Client: The target is the SbsA Ig-like domain-containing protein from Chloroflexota, possibly just one domain of it: MARNQVTPTSGLSTSENSETATFTVALATVPEFAVDVAITSLDVTEGLVRIPSGTSASSLTLSFAADISALTPQTVVVAGQSYDVGTEPAGTVYTVQVGSVSSSDTGYAAIDPDNIVATNLDFP

The starting antibody Fv, numbered sequentially along each chain, is: VH: QVQLKESGPGLVAPSQSLSITCTVSGFSLTLAIFNWVRQPPEKGLEWLGMIDLIEKPKYNSALKSRLSITKDNSKSQVFLKMNSLQTDDTARYYCAMDENFSGFDYWGQGTLVTVSA VL: NIMMTQSPSSLAVSAGEKVTMSCKSSQSLLRLDGDQERLAWYQQKPGQSPKLLIYWASKRESGVPDRFTGSGSGTDFTLTINSVQTEDLAVYYCHQQYRGPTFGGGTKLEIK

A model of the two together, with the target as the first chain:
């Protein structure tokens, strides 16, 4: 069954002091065609996304080849923002969306996005 | 080719409200942050606020009570509303685009707003 | 809020001279994760809108001449123009986007 394997999907903690969290994305099956998975921050003032060696952005694309390597997890870094510095002790909850999926593989092209829940903690 | 153009009233009486429209061409509003910046005559730049990819606005804390920023993705328009204008709100008002917190890479020409009785 | 202090407020130089101008932030712009410092420089020529020159402290925007160089880190940032041209007459602003965007007061460059 075509699906993204995303781990974890909740409990991610970032901070206004630029502390980061990670999750991984893999495909559950080897696709018939290459699969591009969009990763998008739904609150760019609380967090951004990047690959471990990259620059943070509002979105990025993970590419999975149509072979066994598609089953290997790729790491996404979620980086906390201090754009609107607050004093809320519990932090601010925000979402990172995994998907939309772009592919000629009709199974993967039809999958719904996953949501990753993160909390951006205040600067101590 | 990305272009931003502000359209506003020109002259506003004190205590009235200001509405400015930024029309964006050559870029989707869902892919960038749009900012409002003003510049009083012969003075520097002041950030007013922004609206993000999913229509969440943020405001300059000193002006927050008087500002409202919204957008209409289908019309490619970003809106600034500012209440209770006084003469020191006279400035050129700009909209500006930021794709990735890499600075404001596209600016409109600005629209002059004069607050005078 | 982070205050951005620019110096000098104005200067005049002859064409061909090297110019250095300073931008200081009241708080460090360094990120714990080592990601880019969100410090930008803009040029505003008389009667024109601001134009982005430098982003992330040191990266030149596309189409900006290589005589413009951004440098510095933390709280101290510098814009350098290696050989000033007459068309460089402008006010130069620094701008941070680490915490609530703020601009510096500007440095006015005049050509003697």
């Amino acid at each position: 069954m075509a699906r993204n394997q995303v781990t974890p999907t909740s409990g991610l903690s970032t901070s206004e002091n630029s502390e980061t969290a990670t999750f991984t994305v893999a495909l559950a099956t080897v696709p018939e065609f290459a699969v591009d998975v969009a990763i998008t921050s739904l609150d760019v003032t609380e967090g951004l996304v990047r690959i471990p060696s990259g620059t943070s952005a509002s979105s990025l694309t993970l590419s999975f080849a149509a072979d066994i390597s598609a089953l290997t997890p790729q790491t996404v870094v979620v980086a906390g923002q201090s754009y609107d510095v607050g004093t809320e002790p519990a932090g601010t909850v925000y979402t990172v969306q995994v998907g939309s999926v772009s592919s000629s593989d009709t199974g993967y092209a039809a999958i719904d996005p996953d949501n990753i829940v993160a909390t951006n903690l205040d600067f101590p | 080719q990305v272009q931003l153009k502000e359209s506003g009233p020109g002259l506003v009486a004190p205590s009235q409200s200001l509405s400015i429209t930024c029309t964006v061409s050559g870029f989707s509003l869902t892919l960038a942050i749009f900012n409002w910046v003003r510049q009083p005559p012969e003075k520097g730049l002041e950030w007013l606020g922004m609206i993000d990819l999913i229509e969440k606005p943020k405001y300059n804390s000193a002006l927050k009570s008087r500002l409202s920023i919204t957008k209409d993705n289908s019309k490619s328009q970003v809106f600034l509303k500012m209440n209770s204008l006084q003469t020191d709100d006279t400035a050129r008002y700009y909209c500006a685009m930021d794709e990735n917190f890499s600075g404001f890479d596209y600016w409109g020409q600005g629209t002059l707003v004069t607050v005078s009785a | 809020n982070i205050m951005m202090t620019q110096s000098p407020s104005s200067l005049a130089v002859s064409a061909g001279e090297k110019v250095t101008m300073s931008c200081k932030s009241s708080q460090s712009l360094l990120r714990l994760d080592g990601d880019q410092e969100r410090l930008a420089w803009y040029q505003q020529k008389p009667g024109q809108s601001p134009k982005l020159l430098i982003y992330w402290a040191s990266k030149r925007e596309s189409g900006v001449p290589d005589r413009f160089t951004g440098s510095g880190s933390g709280t101290d940032f510098t814009l350098t123009i290696n050989s000033v041209q007459t068309e460089d007459l402008a006010v130069y602003y620094c701008h941070q986007q680490y915490r609530g965007p703020t601009f510096g007061g500007g440095t006015k460059l005049e050509i003697k």

Consultant: All structures here are computed, and every verdict on binding is a prediction from a modelled interface rather than a measurement.

Client: The first step puts glutamine in place of heavy Met50, which rests against target Tyr83, and leucine in place of light Gln36, which grazes target Thr55. What happens?

Consultant: The pair is predicted to weaken binding greatly, leaving no reliable pose. A polar amide may cover the tyrosine ring less well than methionine, though either swap could be responsible.

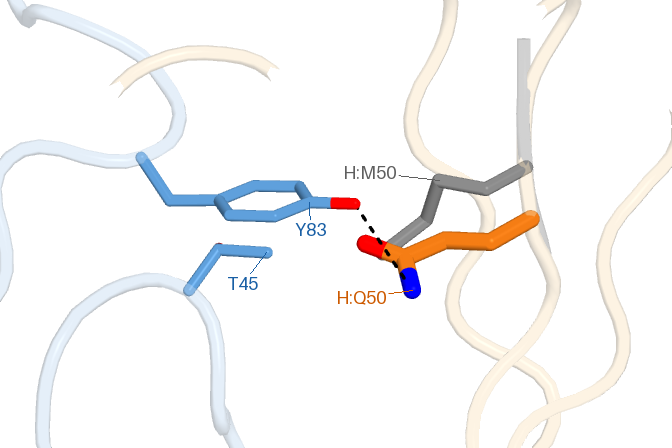
Glutamine in place of heavy Met50 near target Thr45 and Tyr83, with the old side chain gray, the new one orange and target residues blue. The close-ups each come from a single predicted structure, whose polar contacts are dashed; the text follows the consensus of the predictions, so the two can differ.

Client: What about aspartate in place of heavy Ile54, which touches target Leu42, with leucine in place of light Tyr98, whose backbone hydrogen-bonds to target Ser82?

Consultant: The calculation strongly disfavors them and finds no convincing placement. Leucine could make the same backbone bond, so the contacts don't settle the cause.

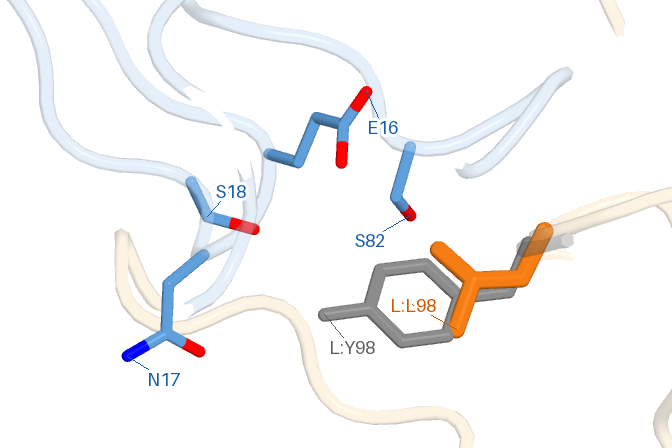
Leucine in place of light Tyr98, overlaid on the earlier pose near target Glu16, Ser18 and Ser82.

Client: Next come tyrosine in place of light Asp33, leucine in place of light Asp35 and tyrosine in place of light Pro101. The originals respectively touch target Thr20, hydrogen-bond to Ser56 and lean on Tyr83.

Consultant: Predicted binding weakens sharply, and the pose becomes uncertain. Leucine cannot form side-chain hydrogen bonds, and the tyrosines may crowd their surroundings.

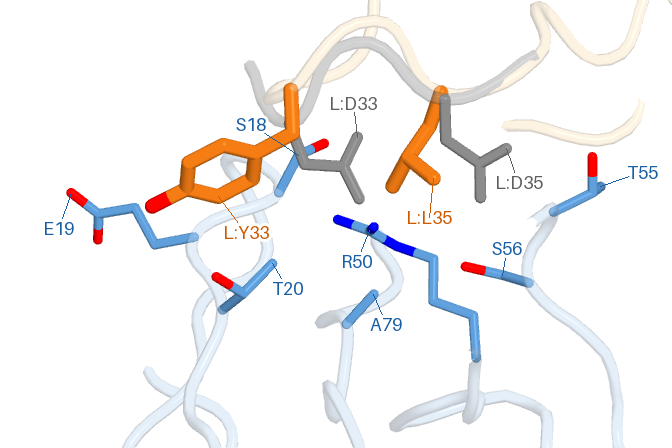
Tyrosine in place of light Asp33 and leucine in place of light Asp35, overlaid on the earlier pose near target Thr20, Arg50 and Ser56.

Client: And methionine in place of heavy Ile54, beside target Leu42, with aspartate in place of heavy Phe101, which nestles against target Val44, Leu48 and Tyr83?

Consultant: These are heavily disfavored, with no dependable complex. Burying a charge in that hydrophobic patch is the likelier problem.

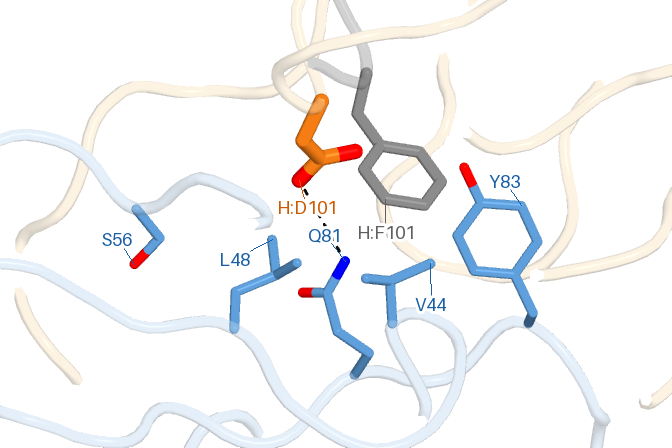
Aspartate in place of heavy Phe101 near target Val44, Leu48 and Tyr83.

Client: Suppose tyrosine goes in place of heavy Phe101, at that same patch, and serine in place of light Arg31, which touches target Ser18 and hydrogen-bonds to Gln81 and the Gly80 backbone.

Consultant: Binding is predicted to be much weaker, and no clear pose emerges. Serine probably lacks arginine's reach, and the tyrosine hydroxyl may sit poorly among nonpolar groups.

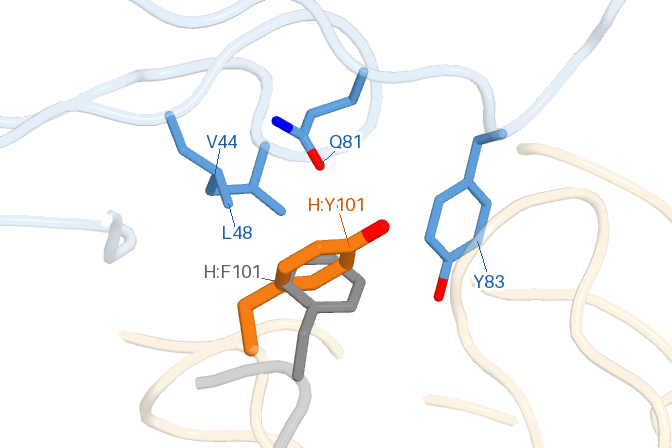
Tyrosine in place of heavy Phe101 near target Val44, Leu48 and Tyr83.

Client: How about aspartate in place of light Arg38, which hydrogen-bonds to target Gln81, and tyrosine in place of light Trp56, which lies against target Thr55?

Consultant: The calculation disfavors this step. Light Asp38 has no stable partner, and light Tyr56 only brushes target Thr55, suggesting that the smaller side chains fall short. Heavy Trp47 and Phe101 also lose target Tyr83, although heavy Ile33 picks it up.

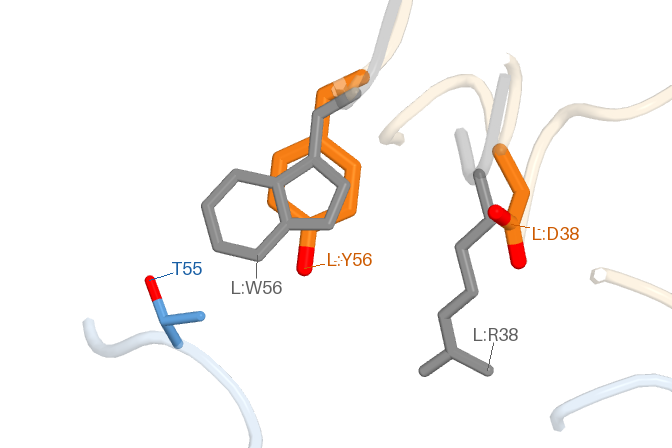
Aspartate in place of light Arg38 and tyrosine in place of light Trp56 near target Thr55, with the old binder overlaid on the new pose.

Client: Now arginine in place of heavy Asn35, which skims target Tyr83; valine in place of heavy Asn100, against target Ala57; and aspartate in place of light Gly100, which bonds backbone to backbone with target Tyr83.

Consultant: A large weakening is predicted, without a trustworthy pose. The bulkier, charged residues may not fit around the target tyrosine. The starting design remains the baseline.

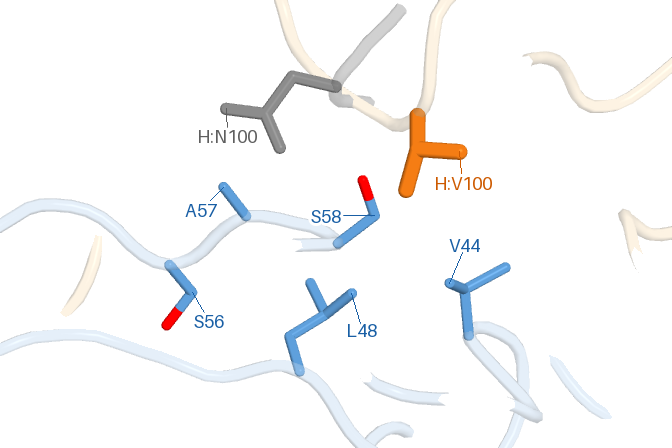
Valine in place of heavy Asn100 near target Val44, Ala57 and Ser58.

Client: Take asparagine in place of heavy Asp52, close to the like-charged target Asp43, and arginine in place of heavy Lys58, which touches target Thr45 and forms a salt bridge with Asp84.

Consultant: This is predicted to strengthen binding, and both swaps enter the baseline. Heavy Asn52 hydrogen-bonds to target Asp43 and the Val44 backbone. Heavy Arg58 keeps target Asp84, adds a salt bridge to Glu46 and hydrogen-bonds to Thr45. Removing repulsion and offering arginine's broad, charged tip both plausibly suit this acidic loop.

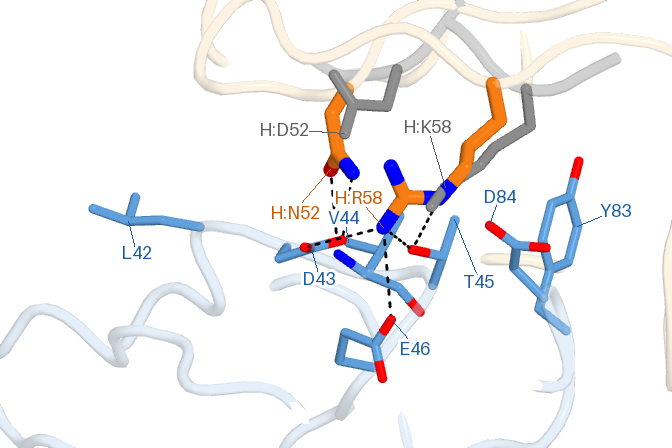
Arginine in place of heavy Lys58 and asparagine in place of heavy Asp52 near target Asp43, Thr45, Glu46 and Asp84.

Client: From there, what about valine in place of heavy Ile33, against target Val44, and glutamate in place of light Asp33, which now touches target Ser18 and pairs with Arg50?

Consultant: Predicted binding weakens. The target Val44 contact and Arg50 salt bridge survive, but light Glu33 leaves target Ser18, and heavy Asn52 loses its bond to the target Val44 backbone. Changing side-chain lengths may shift the fit.

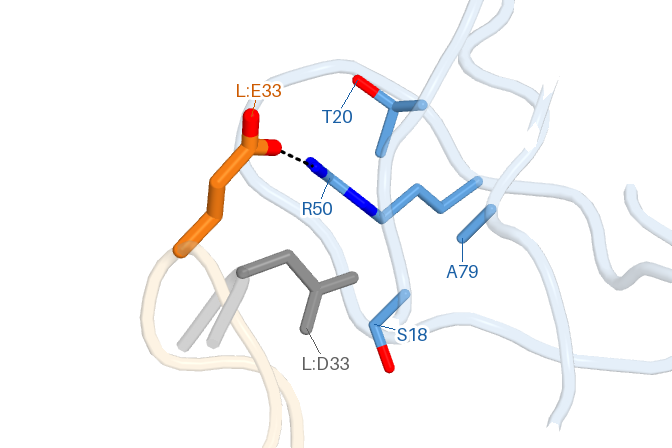
Glutamate in place of light Asp33 near target Ser18 and Arg50.

Client: Then glutamine in place of heavy Glu99, whose backbone bonds to target Ser58, and asparagine in place of light Arg31, bonded to target Gly80 and Gln81?

Consultant: The calculation strongly disfavors them. Heavy Gln99 makes no lasting contact, while light Asn31 bonds to target Ser18 instead. Like serine earlier, asparagine seems too short to do arginine's job, though neither comes as a lone swap.

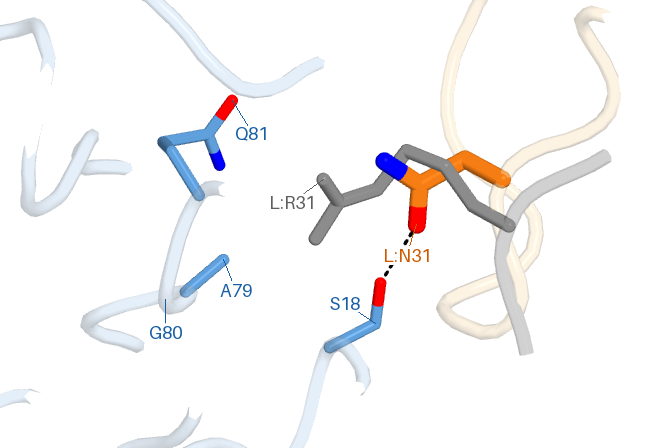
Asparagine in place of light Arg31 near target Ser18, Gly80 and Gln81.

Client: Consider leucine in place of heavy Ile54, histidine in place of heavy Lys56 and leucine in place of heavy Arg58. The first touches target Leu42, the second pairs with target Asp43, and the third with target Glu46 and Asp84.

Consultant: Binding is predicted to weaken substantially, with no settled pose. Stripping positive charge from opposite those carboxylates is a likely reason.

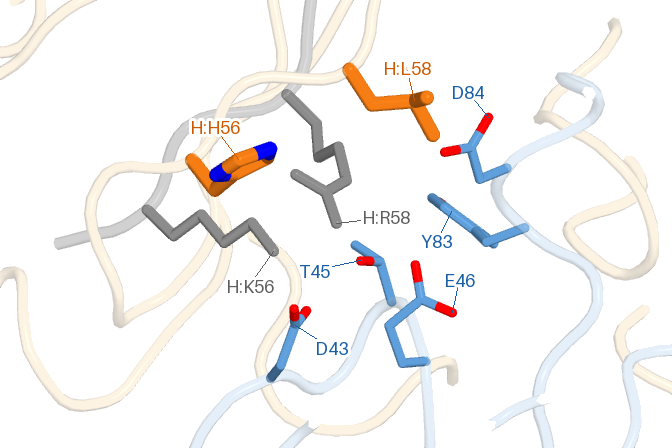
Leucine in place of heavy Arg58 and histidine in place of heavy Lys56 near target Asp43, Glu46 and Asp84.

Client: What of aspartate in place of heavy Ile54, still beside target Leu42, with aspartate in place of light Gly34 and histidine in place of light Glu61, neither of which has a steady contact?

Consultant: The calculation favors the set, which becomes the baseline. Heavy Asp54 bonds backbone to backbone with target Leu42, despite the nearby charge of target Asp43. Light Asp34 touches target Thr55 and bonds to the Ser56 backbone, while light His61 makes no regular contact. The new bonds may explain the gain. Aspartate at heavy 54 also appears in the disfavored second step, so its surroundings or accompanying swaps evidently matter.

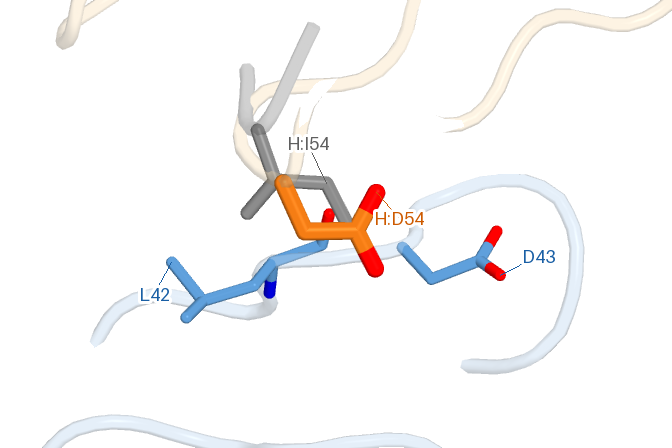
Aspartate in place of heavy Ile54 near target Leu42 and Asp43.

Client: Now proline in place of heavy Glu99, backbone-bonded to target Ser58; phenylalanine in place of heavy Asn100, grazing target Ala57 and Ser58; and asparagine in place of light Asp34, at target Thr55 and Ser56.

Consultant: Predicted binding falls steeply. Heavy Pro99 loses the backbone bond, heavy Phe100 gains no real contact, and light Asn34 merely brushes target Ser56. Losing the hold on this target loop probably accounts for it.

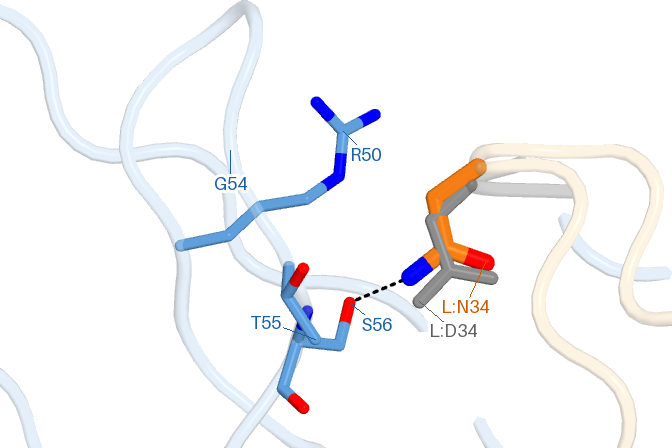
Asparagine in place of light Asp34 near target Arg50, Thr55 and Ser56.

Client: And glutamine in place of heavy Asn35, just skimming target Tyr83, with isoleucine in place of heavy Phe101, against target Val44, Leu48 and Tyr83?

Consultant: These are predicted to strengthen binding and join the baseline. Heavy Gln35 hydrogen-bonds to target Tyr83, presumably through its extra length. Heavy Ile101 gives up target Leu48 but keeps Val44 and Tyr83, so nonpolar character may matter more than a ring. Heavy Asn100 also gains a bond to the target Ser58 backbone.

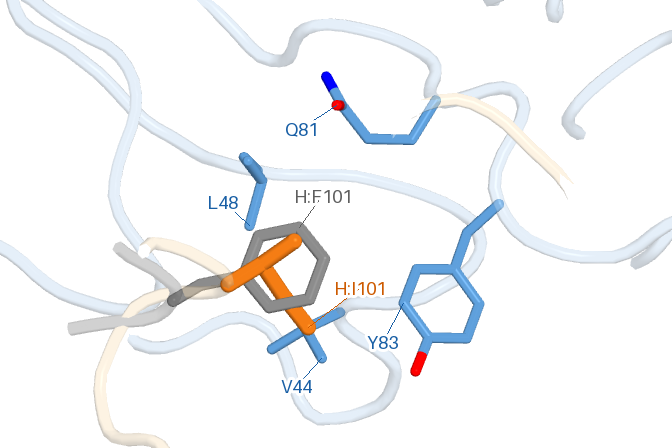
Isoleucine in place of heavy Phe101 near target Val44, Leu48 and Tyr83.

Client: Next is histidine in place of light Arg38, now only grazing target Leu48, Ser56 and Gln81, and leucine in place of light Arg99. That arginine pairs with target Glu16, bonds to the Ser82 and Asp84 backbones and touches Val85 and Phe123.

Consultant: The step is strongly disfavored. Light His38 brushes target Gln81, and light Leu99 keeps only a contact with target Ser82. Losing light Arg99's polar network is the likelier cost.

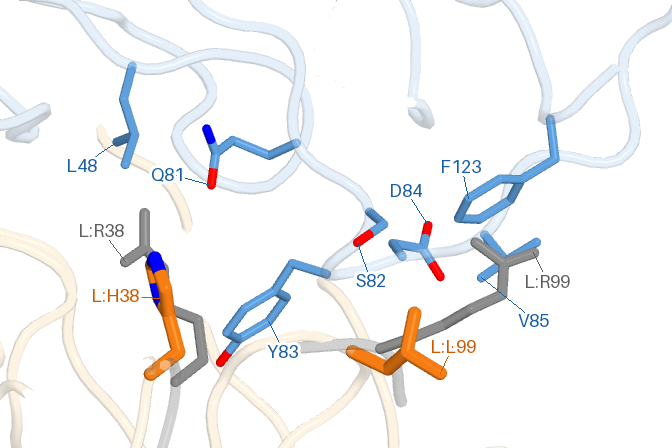
Leucine in place of light Arg99 and histidine in place of light Arg38 near target Gln81, Ser82, Asp84 and Phe123.

Client: What about aspartate in place of heavy Asn52, bonded to target Asp43 and Val44; proline in place of heavy Asn100, bonded to target Ser58; and isoleucine in place of light Tyr98, backbone-bonded to target Ser82 and Tyr83?

Consultant: They are predicted to weaken binding greatly. Heavy Asp52 again faces the like charge of target Asp43, heavy Pro100 trades target Ser58 for a contact with Val44, and light Ile98 loses the bond to target Tyr83. Each could contribute.

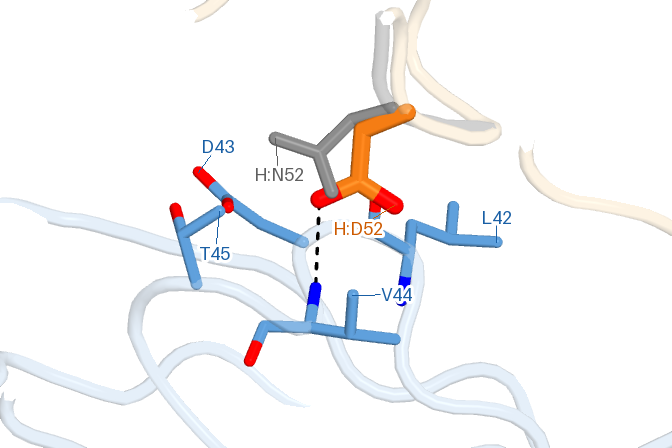
Aspartate in place of heavy Asn52 near target Asp43 and Val44.

Client: Which design is best overall?

Consultant: It carries heavy Gln35, Asn52, Asp54, Arg58 and Ile101, with light Asp34 and His61. Its modelled interface is confident, and it is predicted to bind much more strongly than the start: VH: QVQLKESGPGLVAPSQSLSITCTVSGFSLTLAIFQWVRQPPEKGLEWLGMINLDEKPRYNSALKSRLSITKDNSKSQVFLKMNSLQTDDTARYYCAMDENISGFDYWGQGTLVTVSA VL: NIMMTQSPSSLAVSAGEKVTMSCKSSQSLLRLDDDQERLAWYQQKPGQSPKLLIYWASKRHSGVPDRFTGSGSGTDFTLTINSVQTEDLAVYYCHQQYRGPTFGGGTKLEIK

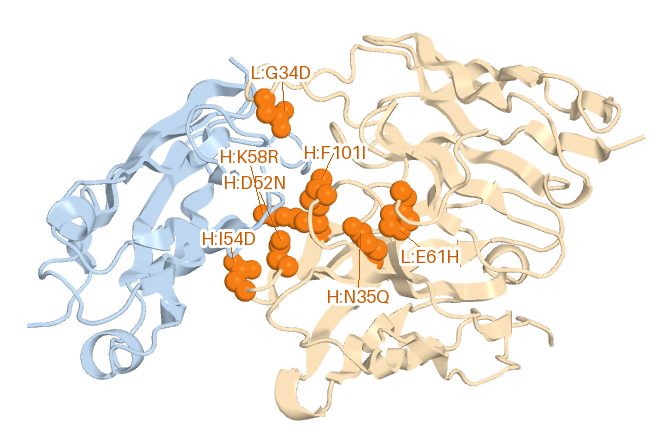
The final complex, with the target pale blue, the binder pale orange and side chains that differ from the start as orange spheres.

Client: So what does this target want?

Consultant: The predictions favor enclosing target Tyr83 with heavy Trp47, Met50 and Ile101 and light Pro101, plus hydrogen bonds from heavy Gln35 and the backbones of light Tyr98 and Gly100. Target Val44 suits nonpolar heavy Ile33 and Ile101. Opposite target Asp43, Glu46 and Asp84, they favor a neutral amide at heavy 52 and positive side chains at heavy 56 and 58. Long arginines at light 31 and 99 reach the target's Glu16 and Gly80 to Asp84 region, while short polar side chains at light 34 and heavy 100 hold target Ser56 and Ser58.

Avoid shortening those arginines, placing negative charge at heavy 52 or 101, or putting proline at heavy 99 or 100. Because the swaps come in groups, each single-position preference remains an inference.